# Mutating a minibinder against a Planktothrix restriction endonuclease domain-containing protein

Our target is a restriction endonuclease domain-containing protein from Planktothrix.

Target sequence: MSLDYELRLETNFNSNNIYDILSNQFDLQPGEDQRLFNSGIIIGVSPEKPATQYLMLENYGFKPTIDVWFRLKHQDEKILGKQTLLNVSILLLSQISGDAVLLFNSEKTVLQRISGVLIFNQKPETWQDSELSQVELNYHVKPLKSPLLGDPSPKIAIQPAIYSRLQALAISQGKSLKQLTNDVLKAGLINE

Starting binder: DDDDSEASPGYLEKIHRDRDERVKRIIKRRYGSSEEFYDEAYKSGLIDEETYEAFRTRIDFANS

Co-folded model of the target and the binder:
């Protein structure tokens, strides 16, 4: 089983900009096709593919433009690889303000930054608290859903009065309660 | 002595192929098919017509 990670970023930087940032800031050796590597990890930078852009849009609410992909090498170098993975991710997040998600094997949420709020997933713990204490960005550690794994939709309690009004509105519009509620929430999140 | 090093001509293509197949598997698991995924995204207003048509062109190519 491969140990792959993907940092998917919404940014105006192109692949060459990202590659240059990484090659100048880290002790990484260049390879073919804008690869960078050390003994623990292989890193590549690509424009994000359309299918993945829309997968991220539906499941995370943003449309990434860049895919920074990582492959951890052999188990003996796993510590260096995971340290490099963290340091690269944090550097890019510090220099890029857009939305982002780091995925394990394209499907498990490792961290996300949506609307400026950086959260490391508590389940699973990719890095120990001592490793995260060196991160110089404001962050939280909370459980995150992995919607691409088929995790159940998030659930929150809704006041009975609000539920009744949503239900009535859904009936009057011929929509399911789920569809109506998501339509209302989406409109509210756009800030009129 | 099989070598999967960075110098191997096929290793990068293997990585890209693995990643592409993973995304295809995810779409099929979550949505049933790539067609259903893009149809639902377009109907729900998640993607515009230009994006939808670009994806439909890719499906037609992949099925040829």
């Amino acid at each position: 089983m491969s140990l792959d990670y993907e940092l998917r970023l919404e940014t105006n930087f192109n692949s060459n900009n990202i590659y240059d940032i990484l090659s100048n800031q880290f002790d990484l050796q260049p390879g073919e096709d804008q690869r960078l590597f050390n003994s623990g990890i292989i890193i590549g930078v690509s424009p994000e593919k359309p299918a993945t852009q829309y997968l991220m849009l539906e499941n995370y609410g943003f449309k990434p433009t860049i895919d920074v992909w990582f492959r951890l090498k052999h188990q003996d170098e796993k510590i260096l690889g995971k340290q490099t993975l963290l340091n690269v991710s944090i550097l890019l997040l510090s220099q890029i303000s857009g939305d982002a998600v780091l995925l394990f094997n394209s499907e498990k949420t490792v961290l996300q930054r949506i609307s400026g709020v950086l959260i490391f997933n508590q389940k699973p713990e990719t890095w120990q608290d001592s490793e995260l204490s060196q991160v110089e960005l404001n962050y939280h550690v909370k459980p995150l859903k992995s919607p691409l794994l088929g995790d159940p939709s998030p659930k929150i309690a809704i006041q009975p009065a609000i539920y009744s009004r949503l239900q009535a509105l859904a009936i009057s519009q011929g929509k399911s309660l789920k569809q109506l509620t998501n339509d209302v929430l989406k409109a509210g999140l756009i800030n009129e | 002595d099989d070598d999967d090093s960075e110098a191997s001509p096929g290793y990068l293509e293997k990585i890209h192929r693995d990643r592409d197949e993973r995304v295809k598997r995810i779409i099929k698991r979550r949505y049933g098919s790539s067609e259903e995924f893009y149809d639902e995204a377009y109907k729900s207003g998640l993607i515009d017509e230009e994006t939808y048509e670009a994806f439909r062109t890719r499906i037609d190519f992949a099925n040829s």

Every structure and outcome we discuss is computed rather than measured, so any statement about binding is a prediction.

## p.Leu12Glu and p.Arg29Leu

Together, p.Leu12Glu and p.Arg29Leu leave a weaker predicted binder, so we keep the starting design. Both sit in the binder's first helix. Glu12 still leans on target Arg35 and adds a salt bridge to it, but approaches the like-charged target Asp33. Leu29 gives up arginine's salt bridge to target Glu107 and its hydrogen bond to the backbone of target Leu148. Either mutation could be responsible.

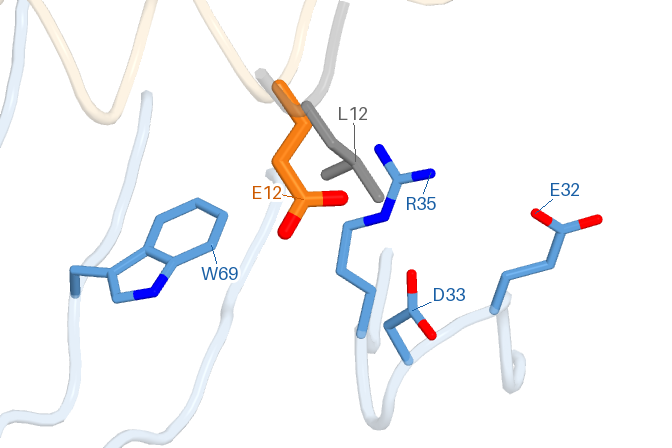
Here is p.Leu12Glu, with the old side chain gray, the new one orange, and target Glu32, Asp33, Arg35 and Trp69 blue. Throughout, dashed lines are the polar contacts of just the one model drawn; the discussion ignores those that don't recur across predictions.

## p.Glu6Asn, p.Tyr31Trp, p.Ser44Ala and p.Ile47Thr

Predicted binding under these four mutations is severely impaired, and we drop them. The mutant cannot be placed reliably on the target, so we have only the old contacts to go on. Of the four binder residues, just Tyr31 is well engaged, resting on target Leu55 and hydrogen bonding to target Asn59. That makes it a suspect, without isolating it.

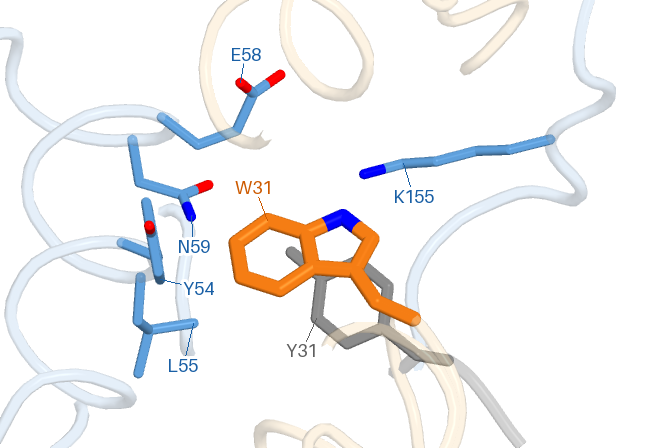
We see p.Tyr31Trp among target Tyr54, Leu55, Glu58, Asn59 and Lys155.

## p.Tyr31Phe

The prediction is that p.Tyr31Phe leaves the binder holding the target less tightly, so tyrosine stays. Removing one hydroxyl costs the hydrogen bond to target Asn59. The ring also leaves target Leu55 and merely grazes target Glu58. We can infer that the hydroxyl helps seat the ring.

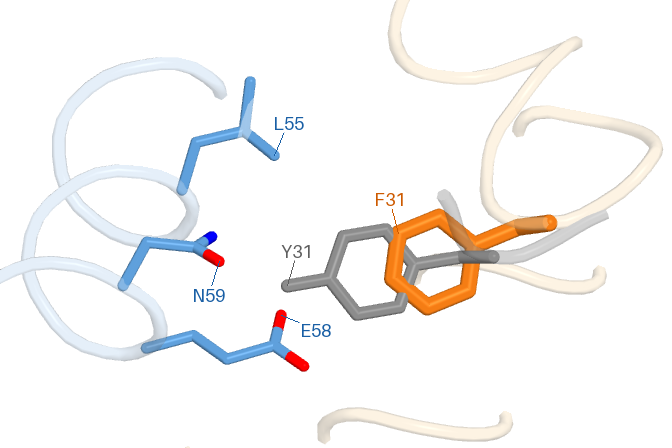
This is p.Tyr31Phe beside target Leu55, Glu58 and Asn59.

## p.Tyr11Ile and p.Leu46Lys

Modelled binding by this double mutant resembles that of the best design so far, which we retain. Binder Tyr11 lies against target Ile42 and Arg71, while isoleucine only brushes them. In the binder's loop, Lys46 replaces a marginal leucine, meeting target Tyr54 and Leu57 and pairing with target Glu58, though it nears the positive target Lys186. Gains and losses may cancel.

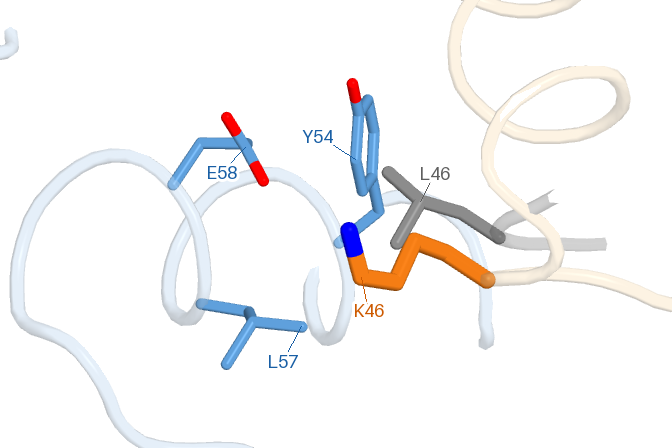
We view p.Leu46Lys with target Tyr54, Leu57 and Glu58, the old binder overlaid on the new pose.

## p.Asp18Asn and p.Tyr31Trp

This pair leaves a much weaker predicted binder, again with no trustworthy placement, and is discarded. Neutralizing binder Asp18 removes the charge that pairs with target Arg71. Both mutants carrying Trp31 fare badly, suggesting that the larger ring cannot reproduce tyrosine's fit, though we never see it alone.

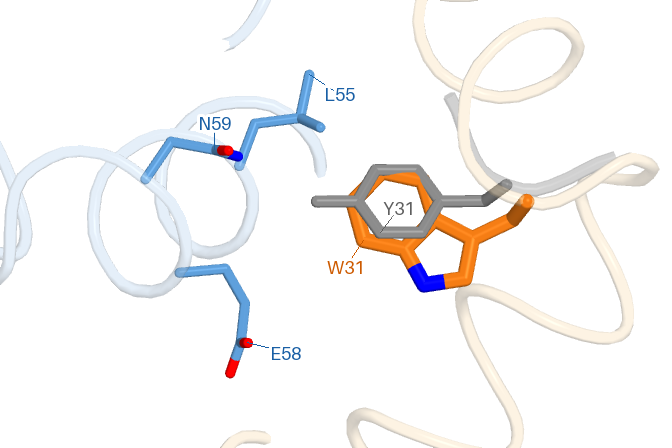
Here p.Tyr31Trp appears with target Leu55, Glu58 and Asn59.

## p.Glu40Arg

Predicted binding under p.Glu40Arg is improved, and this becomes the best design so far. The glutamate, in the binder's first helix, has no lasting target contact. Arginine forms a salt bridge with target Glu58, and binder Leu12 also picks up target Trp69. Offering a positive charge to an acidic neighbor plausibly explains the gain.

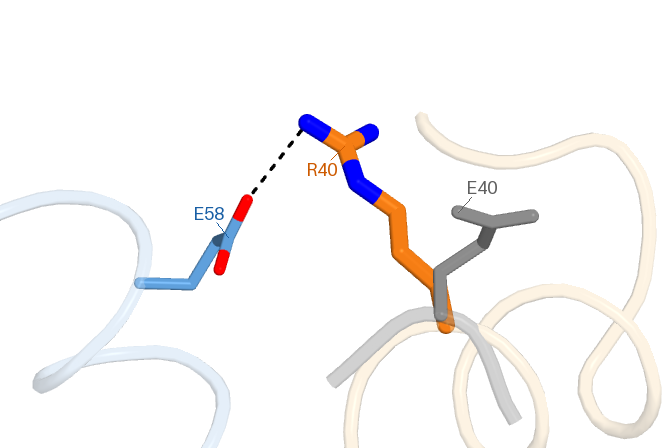
We see p.Glu40Arg with target Glu58.

## p.Glu6Asp

By prediction, p.Glu6Asp leaves the binder holding on about as tightly, and we do not adopt it. In the current model, Glu6, in the binder's N-terminal loop, touches target Ile42 and forms a salt bridge with target Lys73. The shorter aspartate keeps neither contact, so they seem dispensable.

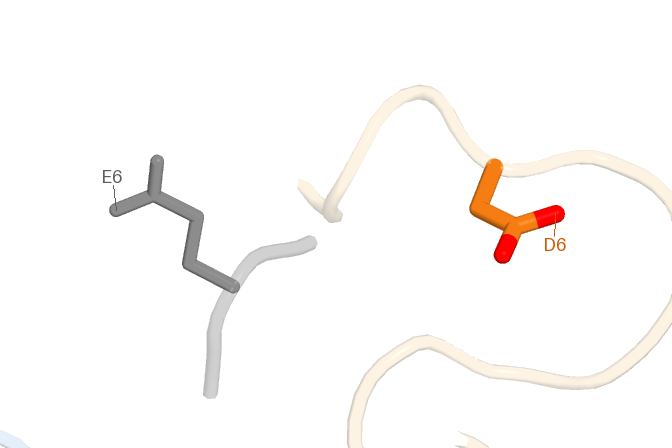
This is p.Glu6Asp, with the old binder overlaid on the new pose and no target residue near enough to draw.

## p.Glu6Asp, p.Tyr11Glu, p.Ser34Leu and p.Leu46Ala

Computed binding by this mutant surpasses that of the best design so far, and we carry all four mutations forward. Now binder Asp6 finds a different site, forming a salt bridge with target Arg35, touching target Phe37 and hydrogen bonding to the backbone of target Glu32. The backbone of binder Asp3 and Ser5 hydrogen bonds to target Lys73.

Meanwhile, binder Glu11 loses tyrosine's contact with target Ile42, Leu34 stays unengaged, and Ala46 trades target Leu57 and Glu58 for Tyr54. The newly anchored loop may help, but since Asp6 alone makes no difference, the credit belongs to the combination.

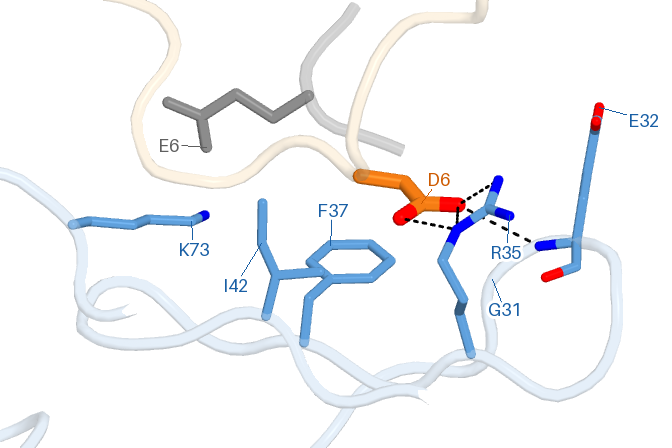
Here is p.Glu6Asp among target Gly31, Glu32, Arg35, Phe37, Ile42 and Lys73.

## p.Ser5Asp, p.Leu12Pro, p.His16Arg and p.Arg40Glu

These mutations leave a weaker predicted binder, and we set them aside. Binder positions 3 and 5 lose their hydrogen bonds to target Lys73. Pro12 and Arg16 both let go of target Trp69, and proline may also distort the helix. Notice that binder Arg40 already lacks its salt bridge in the best design so far, and either residue there only skims target Tyr54. The losses around the loop and Trp69 seem likelier causes.

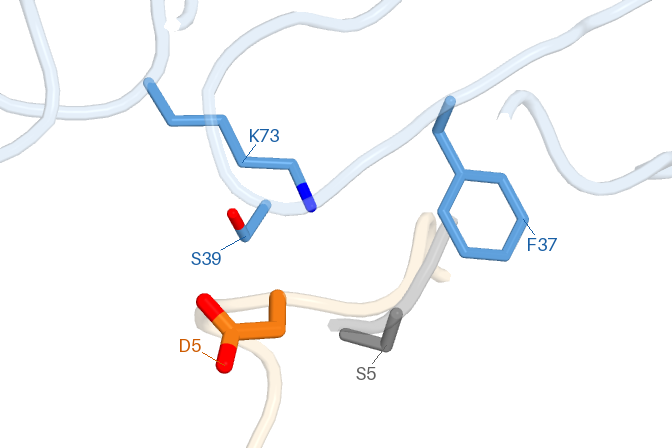
We see p.Ser5Asp with target Phe37, Ser39 and Lys73.

## p.Arg29Tyr

Predicted binding under p.Arg29Tyr is preserved, and we keep arginine. Tyrosine surrenders the salt bridge to target Glu107 and the backbone hydrogen bond to target Leu148, only grazing target Leu149 and Gly150. The contacts do not explain this tolerance, which cautions us against blaming those same lost bonds for the earlier Leu29 mutant's result.

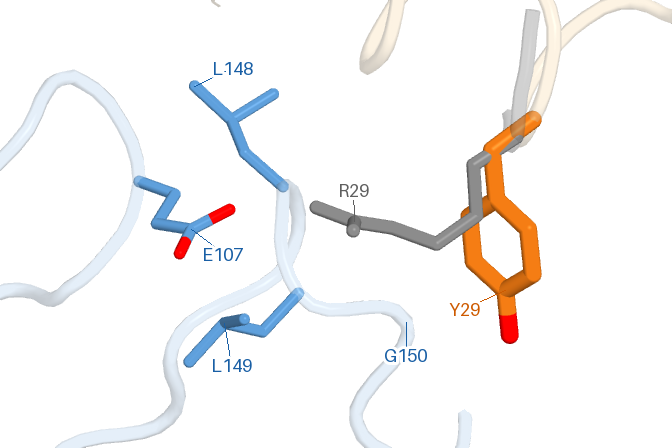
This is p.Arg29Tyr near target Glu107, Leu148, Leu149 and Gly150.

## p.Asp6Gln, p.Ile15Trp, p.Arg22Leu and p.Phe37Val

We expect these mutations to leave the binder gripping far less tightly, so none is kept. Binder Gln6 retains only target Phe37, Leu22 loses the salt bridge to target Asp4, and Val37 no longer reaches target Leu55. Binder Trp15 adds target Phe70 to its neighbors Trp69 and Arg71, but the nearby bridge from binder Asp18 to target Arg71 disappears. Lost charge pairs may matter, though we cannot apportion the damage.

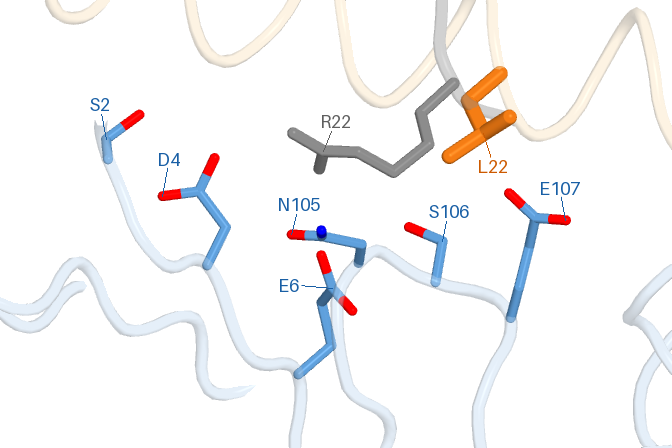
Here p.Arg22Leu sits among target Ser2, Asp4, Glu6, Asn105, Ser106 and Glu107.

## p.Thr51Phe

Modelled binding by the p.Thr51Phe mutant matches that of the best design so far, and threonine remains. In the binder's second helix, Thr51 hardly reaches target Pro50, and phenylalanine finds no regular partner. The extra hydrophobic surface apparently goes unused.

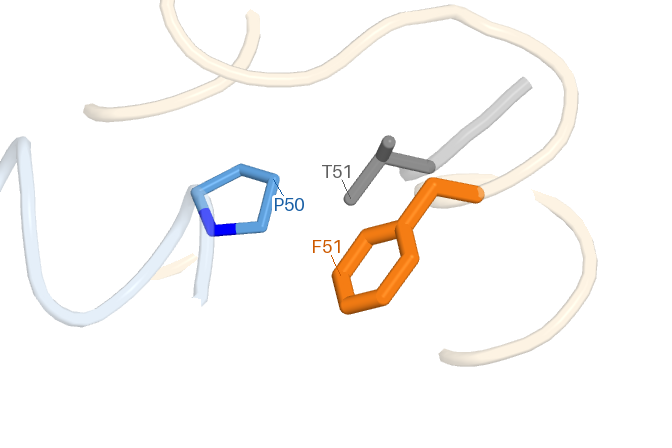
We see p.Thr51Phe beside target Pro50.

## p.Ser33Pro and p.Arg58Met

This pair leaves a stronger predicted binder, our new best design so far. Neither serine nor proline at binder position 33 engages the target. In the second helix, however, Met58 replaces an unengaged arginine and settles against target Ala51, Tyr54 and Leu55. Binder Ala54 and Thr57 gain contacts with target Tyr54 and Pro50, respectively, while binder Phe37 withdraws. A flexible, nonpolar side chain should suit this hydrophobic patch, although proline could contribute by reshaping the binder.

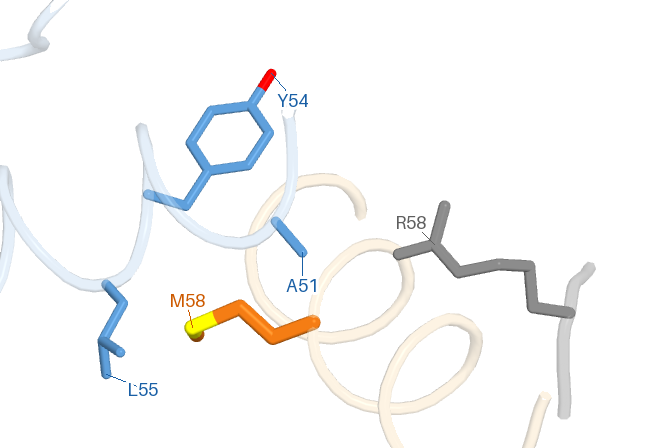
Here is p.Arg58Met with target Ala51, Tyr54 and Leu55, the old binder overlaid on the new pose.

## p.Met58Phe

Predicted binding under p.Met58Phe is sharply impaired, so methionine stays. Phenylalanine touches the same target Ala51, Tyr54 and Leu55, but binder Ala54 loses target Tyr54 and binder Thr57 loses target Ala51. Perhaps the rigid ring props the second helix away. Hydrophobicity alone seems insufficient.

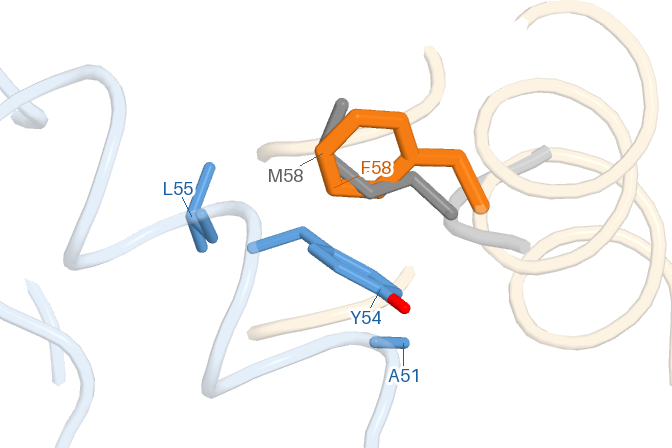
This is p.Met58Phe against target Ala51, Tyr54 and Leu55.

## p.Phe37Leu

We expect p.Phe37Leu to leave the binder holding just as tightly, and we keep phenylalanine. With Met58 on the hydrophobic patch, neither residue at binder position 37 maintains a target contact, which plausibly explains the indifference.

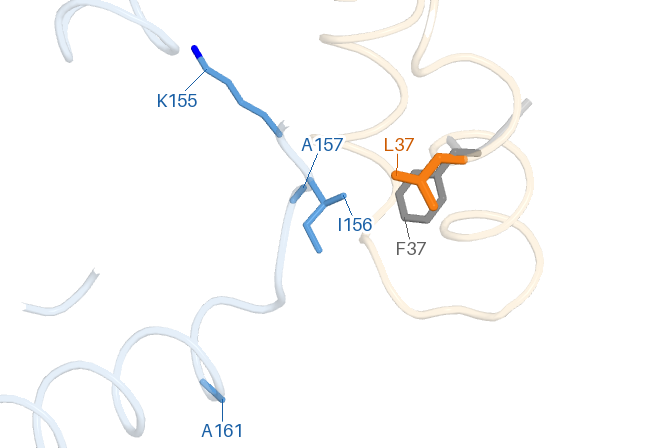
We see p.Phe37Leu with target Lys155, Ile156, Ala157 and Ala161.

## The resulting design and what the predictions favor

Our best design overall carries p.Glu6Asp, p.Tyr11Glu, p.Ser33Pro, p.Ser34Leu, p.Glu40Arg, p.Leu46Ala and p.Arg58Met. It is predicted to bind far better than the start, with a confidently modelled interface.

Final binder: DDDDSDASPGELEKIHRDRDERVKRIIKRRYGPLEEFYDRAYKSGAIDEETYEAFRTMIDFANS

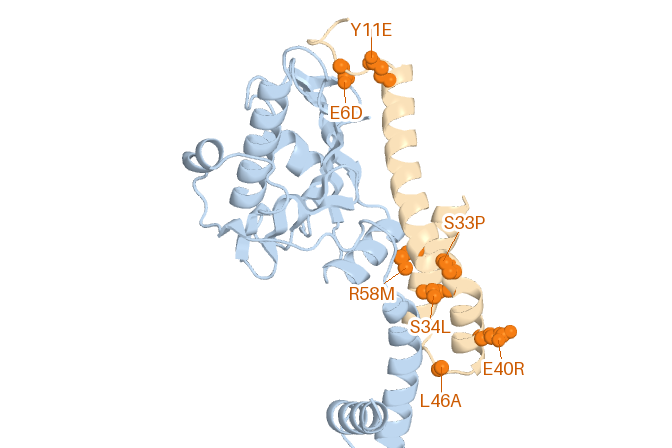
The whole complex shows the target in pale blue, the binder in pale orange, and side chains that differ from the start as orange spheres.

So what does this target want? On its helical patch around Ala51, Tyr54 and Leu55, the predictions favor flexible, nonpolar methionine at binder position 58, flanked by Ala54 and Thr57. They also favor tyrosine at binder position 31, with a hydroxyl for target Asn59.

Across the target's strands, the favored design covers Trp69 with binder Leu12, Ile15 and His16. It matches charges too: binder Asp6 with target Arg35, binder Asp18 with target Arg71, binder Arg19 with target Asp67, and binder Arg22 with target Asp4. These positions are not shown individually to be essential. Arginine at binder position 40 helps when introduced, though its salt bridge does not persist.

Binder positions 29, 37 and 51 tolerate the single substitutions we try. The predictions argue against phenylalanine at 31 or 58 and, less conclusively, against tryptophan at 31 or combinations that strip away charge pairs and the packing on target Trp69.